The target was ribose-5-phosphate isomerase from Oceanirhabdus, possibly a single domain of it.

Target sequence: MKLNYENVINTICHMKNIEREKLEEILKDRELKYLSLLILKKYNCLELEKIKGDFKINTKRTLKYNENKAEEKFLVNYNFREKYFHMDQEIIKKD

Starting nanobody (VHH) binder, numbered sequentially along the chain: EVQLVESGGGLVQAGGSLRLSCVASGITIGNHYLAWYRQPPGNERDWVATIVPSGTGYADSVKGRFTVSRDNAKNTLYLQMNSLEPEDTATYYCWDIFSRIWGQGTLVTVSS

Predicted complex (target, then binder):
């Protein structure tokens, strides 16, 4: 079954025990922003038009920059990788 | 069905080189996060290297000696191993982080 953007976002909101309307505020946390971008990338949901409002990322160049920074953190930071695996596990459970 | 099949293992003298391959089917690896792990005899699996679209990362014990790469046209992950040491003796596994599928492993033995 193929996940879509709102499915992934709603699961993230559920994990953080927040309403969808509060998403923009919690994405000010850089770690959560990066984790969310990588999860969306895994599920082929990382498109500029879908993420502009929630992530405040308005250009493809800025999106790519944030993707690259998130991947760098994934490569070097054990705790970040573990959080990624935990978030992905929750996405799989909801599928 | 996702499958990963490692090959290229064997017996090599210390100081030698080997190139391991991991051929994937059931997925297109180009945008996946992929890793090599190894399991020395009688020990647990240890992380070796990870590749993501924007870069690579290595365990300290293999930095400068091992290089992970991929060939998207062949849907294949590689591990180039140079300056091999007896401590590199292990079964080497590829792992697709996205699908959580492991390969069957390929044995590398480095003799002194």
């Amino acid at each position: 079954m193929k996940l879509n953007y709102e499915n992934v976002i709603n699961t993230i909101c559920h994990m953080k025990n927040i309403e969808r309307e509060k998403l923009e505020e919690i994405l000010k946390d850089r770690e959560l922003k990066y984790l969310s971008l990588l999860i969306l990338k895994k599920y082929n949901c990382l498109e500029l038009e879908k993420i502009k409002g929630d992530f405040k990322i308005n250009t493809k160049r800025t999106l790519k920059y944030n993707e690259n920074k998130a991947e760098e953190k994934f490569l070097v930071n054990y705790n970040f990788r573990e959080k990624y695996f935990h978030m992905d596990q929750e996405i799989i459970k909801k599928d | 069905e996702v499958q990963l099949v490692e090959s290229g293992g064997g017996l090599v003298q210390a100081g030698g080189s080997l190139r391991l391959s991991c051929v994937a089917s059931g997925i297109t690896i180009g945008n996946h996060y992929l890793a090599w792990y190894r399991q020395p005899p009688g020990n647990e699996r240890d992380w070796v290297a990870t590749i993501v679209p924007s870069g690579t990362g290595y365990a300290d014990s293999v930095k400068g000696r091992f290089t992970v790469s991929r060939d998207n046209a062949k849907n294949t992950l590689y591990l180039q191993m140079n300056s091999l040491e007896p401590e590199d003796t292990a079964t080497y596994y590829c792992w697709d982080i996205f699908s959580r599928i492991w390969g069957q492993g390929t044995l590398v033995t480095v003799s002194s």

Every structure and outcome here came from computing and comparing predicted complexes, not from measurement.

The first candidate changed binder glycine 55 to leucine, and predicted affinity decreased sharply. The glycine, in CDR2, had only grazed the target's Leu75, and with leucine there the nanobody could not be placed reliably on the target. The loop may have needed glycine's small size or backbone freedom. The starting design remained the parent sequence.

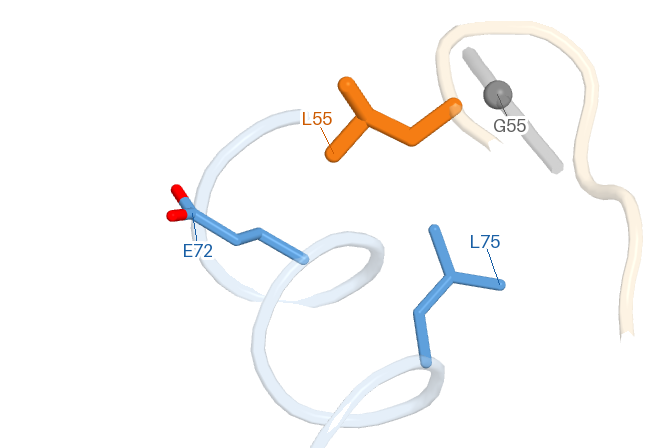
Binder glycine 55 (old, gray) to leucine (new, orange), with the target's Glu72 and Leu75 in blue. Here and below, any dashes link polar atoms that lie close in one sampled model; a bond that most other predictions lack is treated as absent in the text.

Changing binder arginine 100 to tyrosine, in CDR3, gave a large predicted gain. The arginine had formed a salt bridge with the target's Asp88, hydrogen-bonded to its Gln89 and rested against its Ile92. Tyrosine made hydrogen bonds to both Asp88 and Gln89 and lay against the target's Phe85 instead of Ile92. An aromatic ring that could cover Phe85 while still engaging the polar neighbours was apparently worth more than the salt bridge. This candidate became the parent sequence.

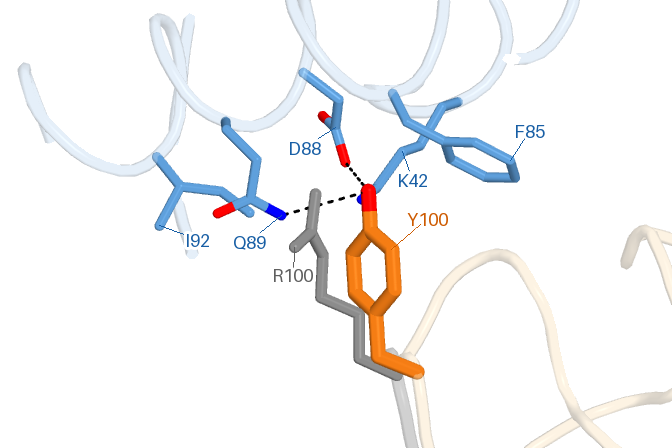
Binder arginine 100 to tyrosine, with the target's Lys42, Phe85, Asp88, Gln89 and Ile92.

Two CDR2 replacements, binder proline 53 to glutamate and glycine 55 to isoleucine, were together predicted to be strongly deleterious. The proline had lightly touched the target's Lys41 and Glu71, and the glycine its Leu75, but the candidate had no dependable binding mode. Bulk at position 55 was again a plausible cause, though glutamate could also have loosened the loop or repelled Glu71. Their effects could not be separated, and both were dropped.

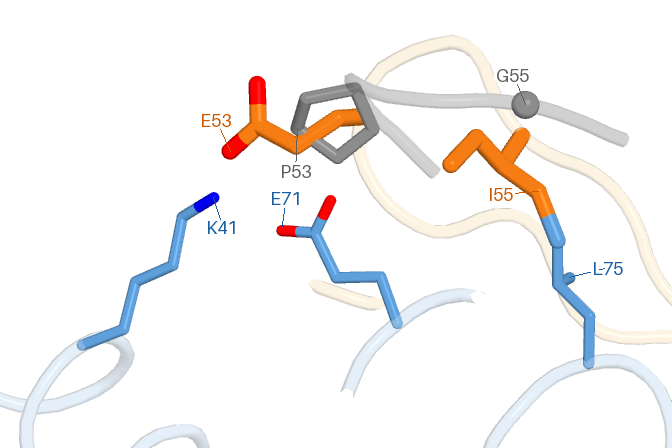
Binder proline 53 to glutamate and glycine 55 to isoleucine, with the target's Lys41, Glu71 and Leu75.

A change of binder valine 52 to isoleucine produced a large predicted loss. In the parent sequence this CDR2 valine sat against the target's Glu71 and Leu75, and isoleucine kept both while also reaching its Phe74. However, binder Ser54 lost its backbone hydrogen bond to Glu71, and binder Tyr100 shifted from the target's Phe85 to its Ile92. The extra carbon may have nudged a close-fitting interface out of alignment. Valine was retained.

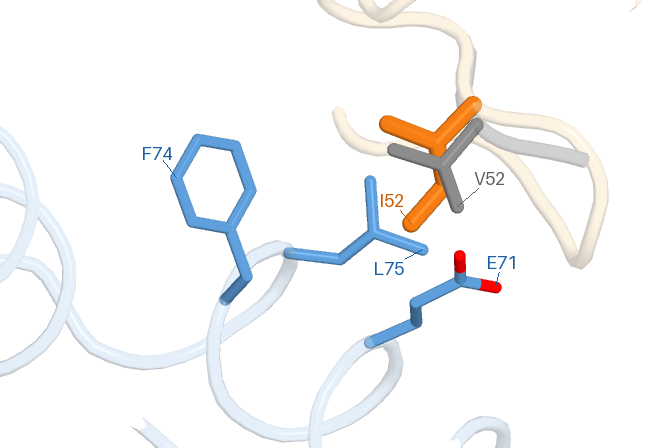
Binder valine 52 to isoleucine, beside the target's Glu71, Phe74 and Leu75.

When binder phenylalanine 98 was changed to glutamate, predicted affinity fell steeply. The backbone at this CDR3 position still hydrogen-bonded to the target's Lys42, but the packing that the ring had made against that lysine was gone. Binder Tyr100 again traded the target's Phe85 for Ile92. Although a lysine might seem to invite an acidic partner, Lys42 appeared to serve here as a packing surface, probably through its long hydrocarbon stem. The parent sequence kept phenylalanine.

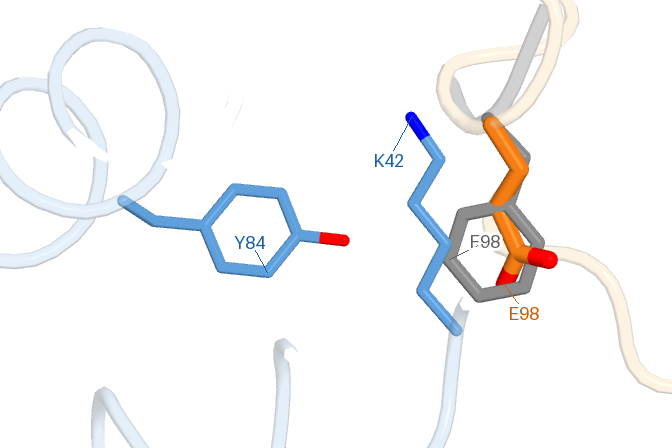
Binder phenylalanine 98 to glutamate, with the target's Lys42 and Tyr84.

The next candidate changed binder serine 54 to asparagine and showed a large predicted loss. This CDR2 serine had held the target's Glu71 through both backbone and side-chain hydrogen bonds. Asparagine kept only the backbone bond, while pressing against the target's Asn68 and Glu71, and binder Tyr100 moved from the target's Phe85 to Ile92. The short hydroxyl probably met Glu71 at a geometry that the longer amide could not reproduce, and serine stayed.

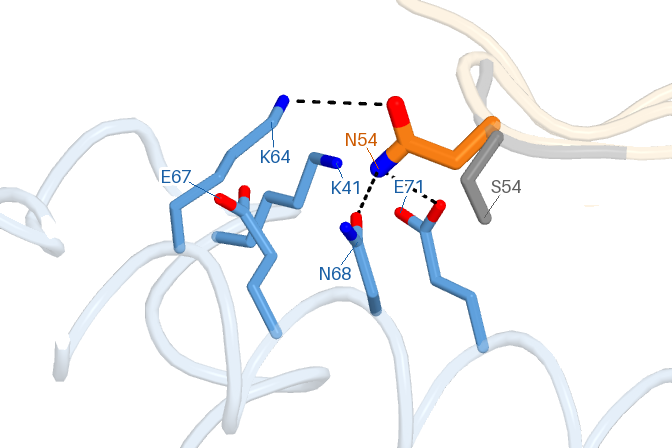
Binder serine 54 to asparagine, with the target's Lys41, Lys64, Glu67, Asn68 and Glu71.

Binder tyrosine 33 to arginine in CDR1, combined with threonine 50 to leucine in CDR2, greatly decreased predicted affinity. The tyrosine had hydrogen-bonded to the target's Glu71 and lain against both Glu71 and Phe74, while the threonine contacted the target's Leu75. No trustworthy complex emerged for the pair. Arginine may have suited the surface near Phe74 poorly, or leucine may have crowded Leu75, but neither could be blamed alone. Neither was carried forward.

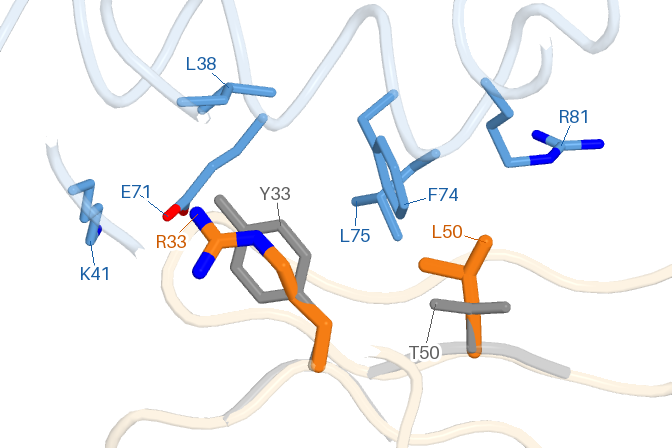
Binder tyrosine 33 to arginine and threonine 50 to leucine, laid onto the parent sequence's pose, with the target's Leu38, Lys41, Glu71, Phe74, Leu75 and Arg81.

In CDR3, changing binder tryptophan 95 to phenylalanine was predicted to be neutral. Tryptophan had leaned on the target's Phe85, whereas the smaller ring found no consistent partner, and binder Tyr100 added a contact with the target's Ile92. The tryptophan contact seemed dispensable, perhaps because Tyr100 still covered Phe85. The parent sequence was left as it was.

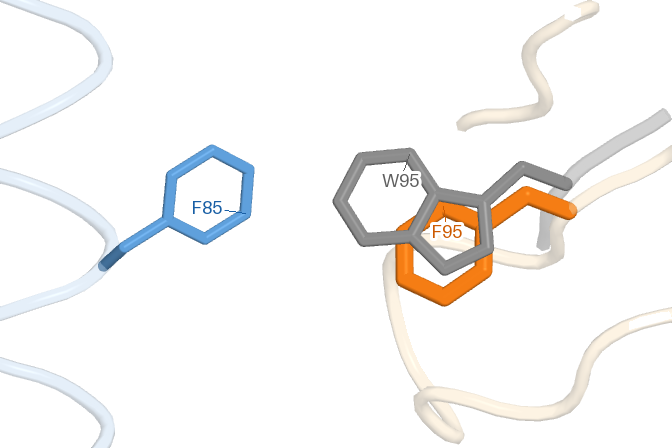
Binder tryptophan 95 to phenylalanine, with the target's Phe85.

Changing binder glycine 57 to proline led to a large predicted loss. This CDR2 glycine had been only just in reach of the target's Leu75, and the proline candidate had no convincing placement, so its contacts offered no explanation. Proline restricts the backbone and removes an amide hydrogen, either of which might have distorted this stretch. The replacement was discarded.

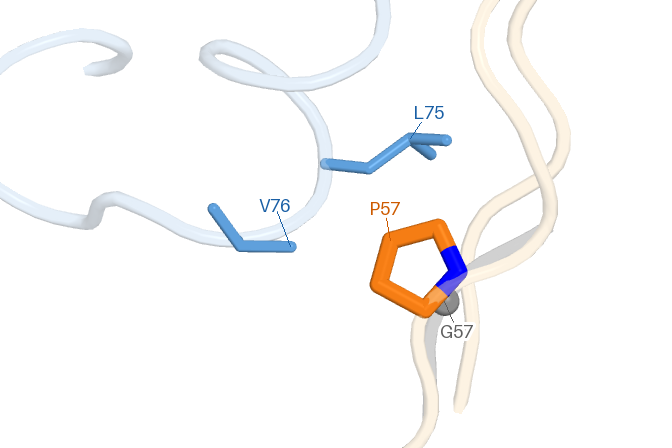
Binder glycine 57 to proline, laid onto the parent sequence's pose, with the target's Leu75 and Val76.

Changing binder glycine 57 to alanine increased predicted affinity. Where glycine had merely brushed the target's Leu75, the new methyl group settled against it. It probably filled a small gap beside this hydrophobic side chain without disturbing the backbone. The candidate, now carrying Ala57 and Tyr100, became the parent sequence.

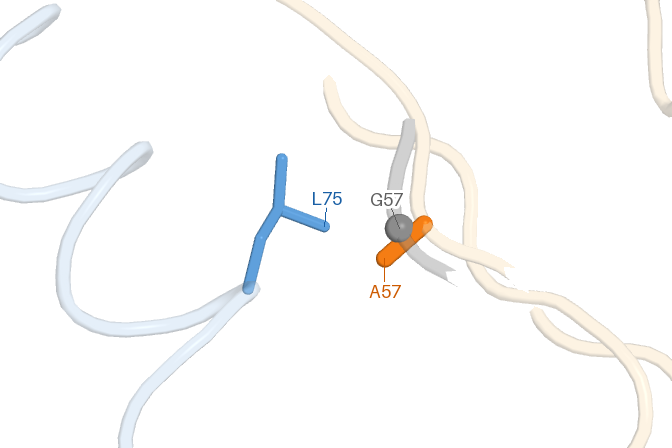
Binder glycine 57 to alanine, beside the target's Leu75.

With binder tyrosine 58 changed to glutamate, predicted affinity was essentially unchanged. Neither residue made a lasting contact with the target from this CDR2 position, which likely explained why so different a side chain was tolerated. The replacement was not adopted.

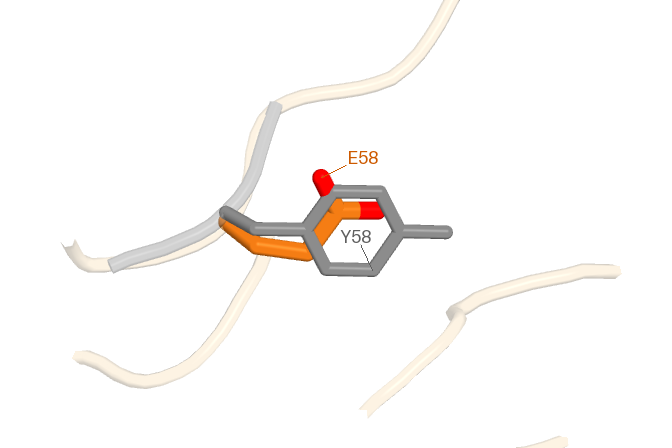
Binder tyrosine 58 to glutamate, with no target residue near enough to be drawn.

The replacement of binder alanine 57 to tryptophan was predicted to be highly deleterious. Alanine had fitted against the target's Leu75, but with tryptophan the nanobody's position on the target became uncertain. A space that accepted a methyl group was presumably too tight for an indole ring. Alanine stayed in the parent sequence.

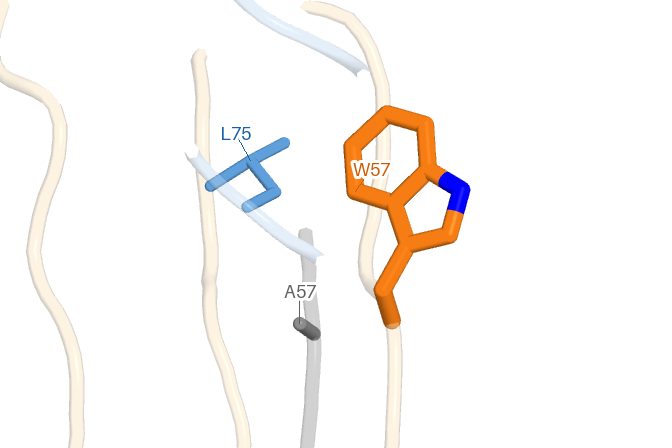
Binder alanine 57 to tryptophan, with the target's Leu75.

Another CDR2 candidate, binder threonine 50 to isoleucine, gave a predicted loss. Isoleucine preserved threonine's contact with the target's Leu75 and extended to its Arg81, but binder Ser54 lost the contact it made with the target's Asn68 in the parent sequence. As at position 52, a larger side chain may have reached a new partner at the expense of the loop's overall fit. Threonine was kept.

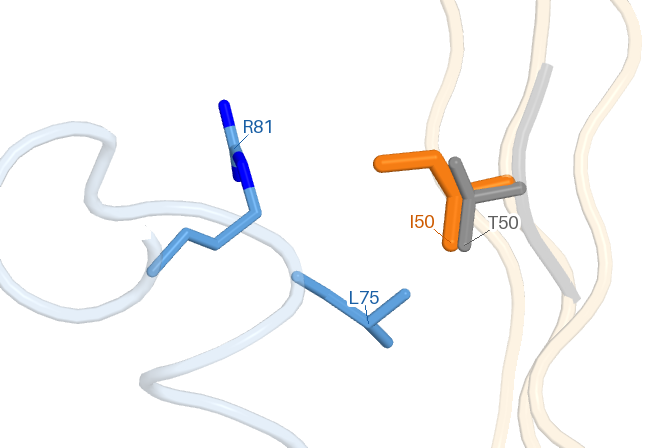
Binder threonine 50 to isoleucine, with the target's Leu75 and Arg81.

Changing binder tryptophan 95 to tyrosine made no appreciable difference to predicted affinity. Like phenylalanine before it, tyrosine gave up the contact with the target's Phe85 and formed no stable new one. Both results suggested that this contact contributed little, although only aromatic residues had been tried. Tryptophan remained.

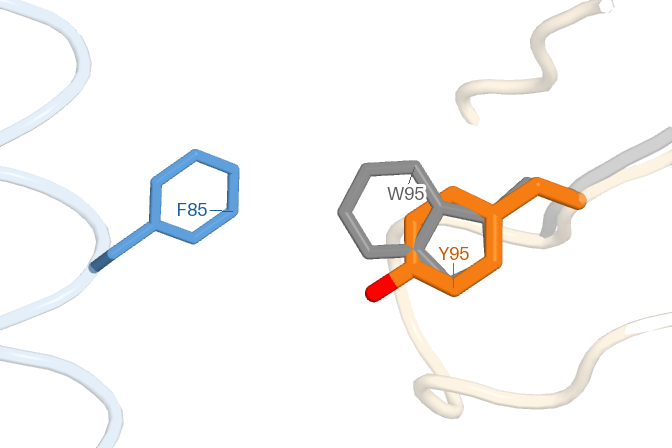
Binder tryptophan 95 to tyrosine, with the target's Phe85.

For binder phenylalanine 98 to arginine, the result was a large predicted loss. Phenylalanine had lain along the target's Lys42 and hydrogen-bonded to it through the backbone, whereas the arginine candidate yielded no reliable complex. Repulsion from the target's Lys41 and Lys42 was possible, but since glutamate had also fared badly, loss of the uncharged ring was the simpler inference. The parent sequence was unchanged.

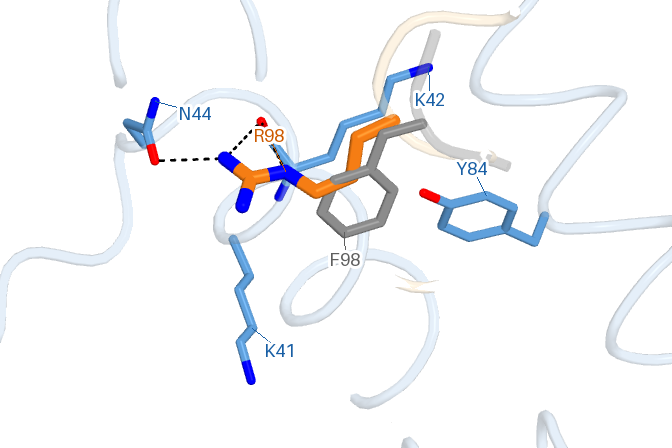
Binder phenylalanine 98 to arginine, with the target's Lys41, Lys42, Asn44 and Tyr84.

Binder tyrosine 33 to phenylalanine in CDR1, together with serine 99 to threonine in CDR3, was predicted to be beneficial. Phenylalanine gave up the hydrogen bond to the target's Glu71, stayed against Glu71 and Phe74, and added contacts with the target's Leu38 and Lys41. Binder Pro53 also came to rest on Glu71. Neither serine nor threonine at position 99 touched the target consistently. Removing the hydroxyl may have let the ring seat more fully on a largely nonpolar patch, but neither replacement was tested alone, and Thr99 could have acted through the shape of its loop. Both were carried forward.

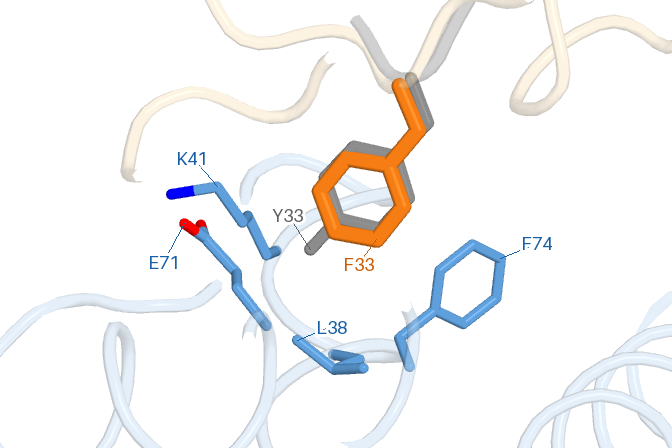
Binder tyrosine 33 to phenylalanine, with the target's Leu38, Lys41, Glu71 and Phe74.

That candidate was the best design overall, with a confidently modelled interface and a large predicted gain over the start. It combined tyrosine 33 to phenylalanine, glycine 57 to alanine, serine 99 to threonine and arginine 100 to tyrosine.

Final binder sequence: EVQLVESGGGLVQAGGSLRLSCVASGITIGNHFLAWYRQPPGNERDWVATIVPSGTAYADSVKGRFTVSRDNAKNTLYLQMNSLEPEDTATYYCWDIFTYIWGQGTLVTVSS

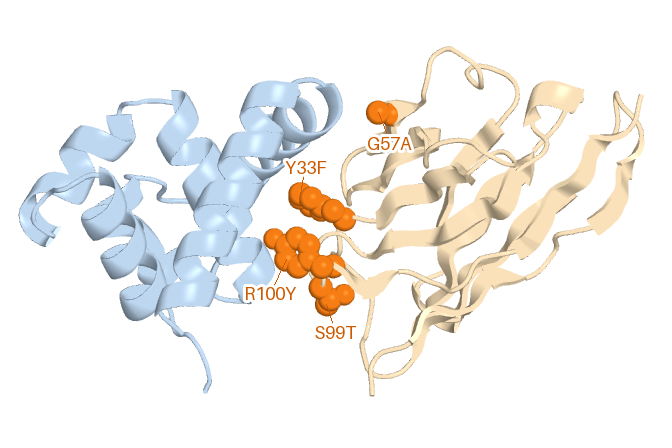
The whole final complex, with the target in pale blue, the binder in pale orange and the side chains that differ from the start as orange spheres.

On this mostly helical site, the predictions favored aromatic side chains at binder positions 33, 98 and 100. Tyr100 covered the target's Phe85 and hydrogen-bonded to its Asp88, Phe98 lay along the target's Lys42, and Phe33, introduced alongside Thr99, met the target's Leu38, Lys41, Glu71 and Phe74. Binder Ile97 bridged the target's Phe74 and Phe85 but was never varied. In CDR2, the predictions favored compact residues: binder Thr50, Val52 and Ala57 around the target's Leu75, and binder Pro53 and the hydrogen-bonding Ser54 at its Glu71. Binder position 58 tolerated glutamate and position 95 tolerated smaller aromatic rings, without predicted benefit. The changes to avoid, by these predictions, were a charge of either sign at binder position 98, proline or a large ring at 57, and added bulk at 50, 52, 54 or 55, even where the larger side chain reached more of the target.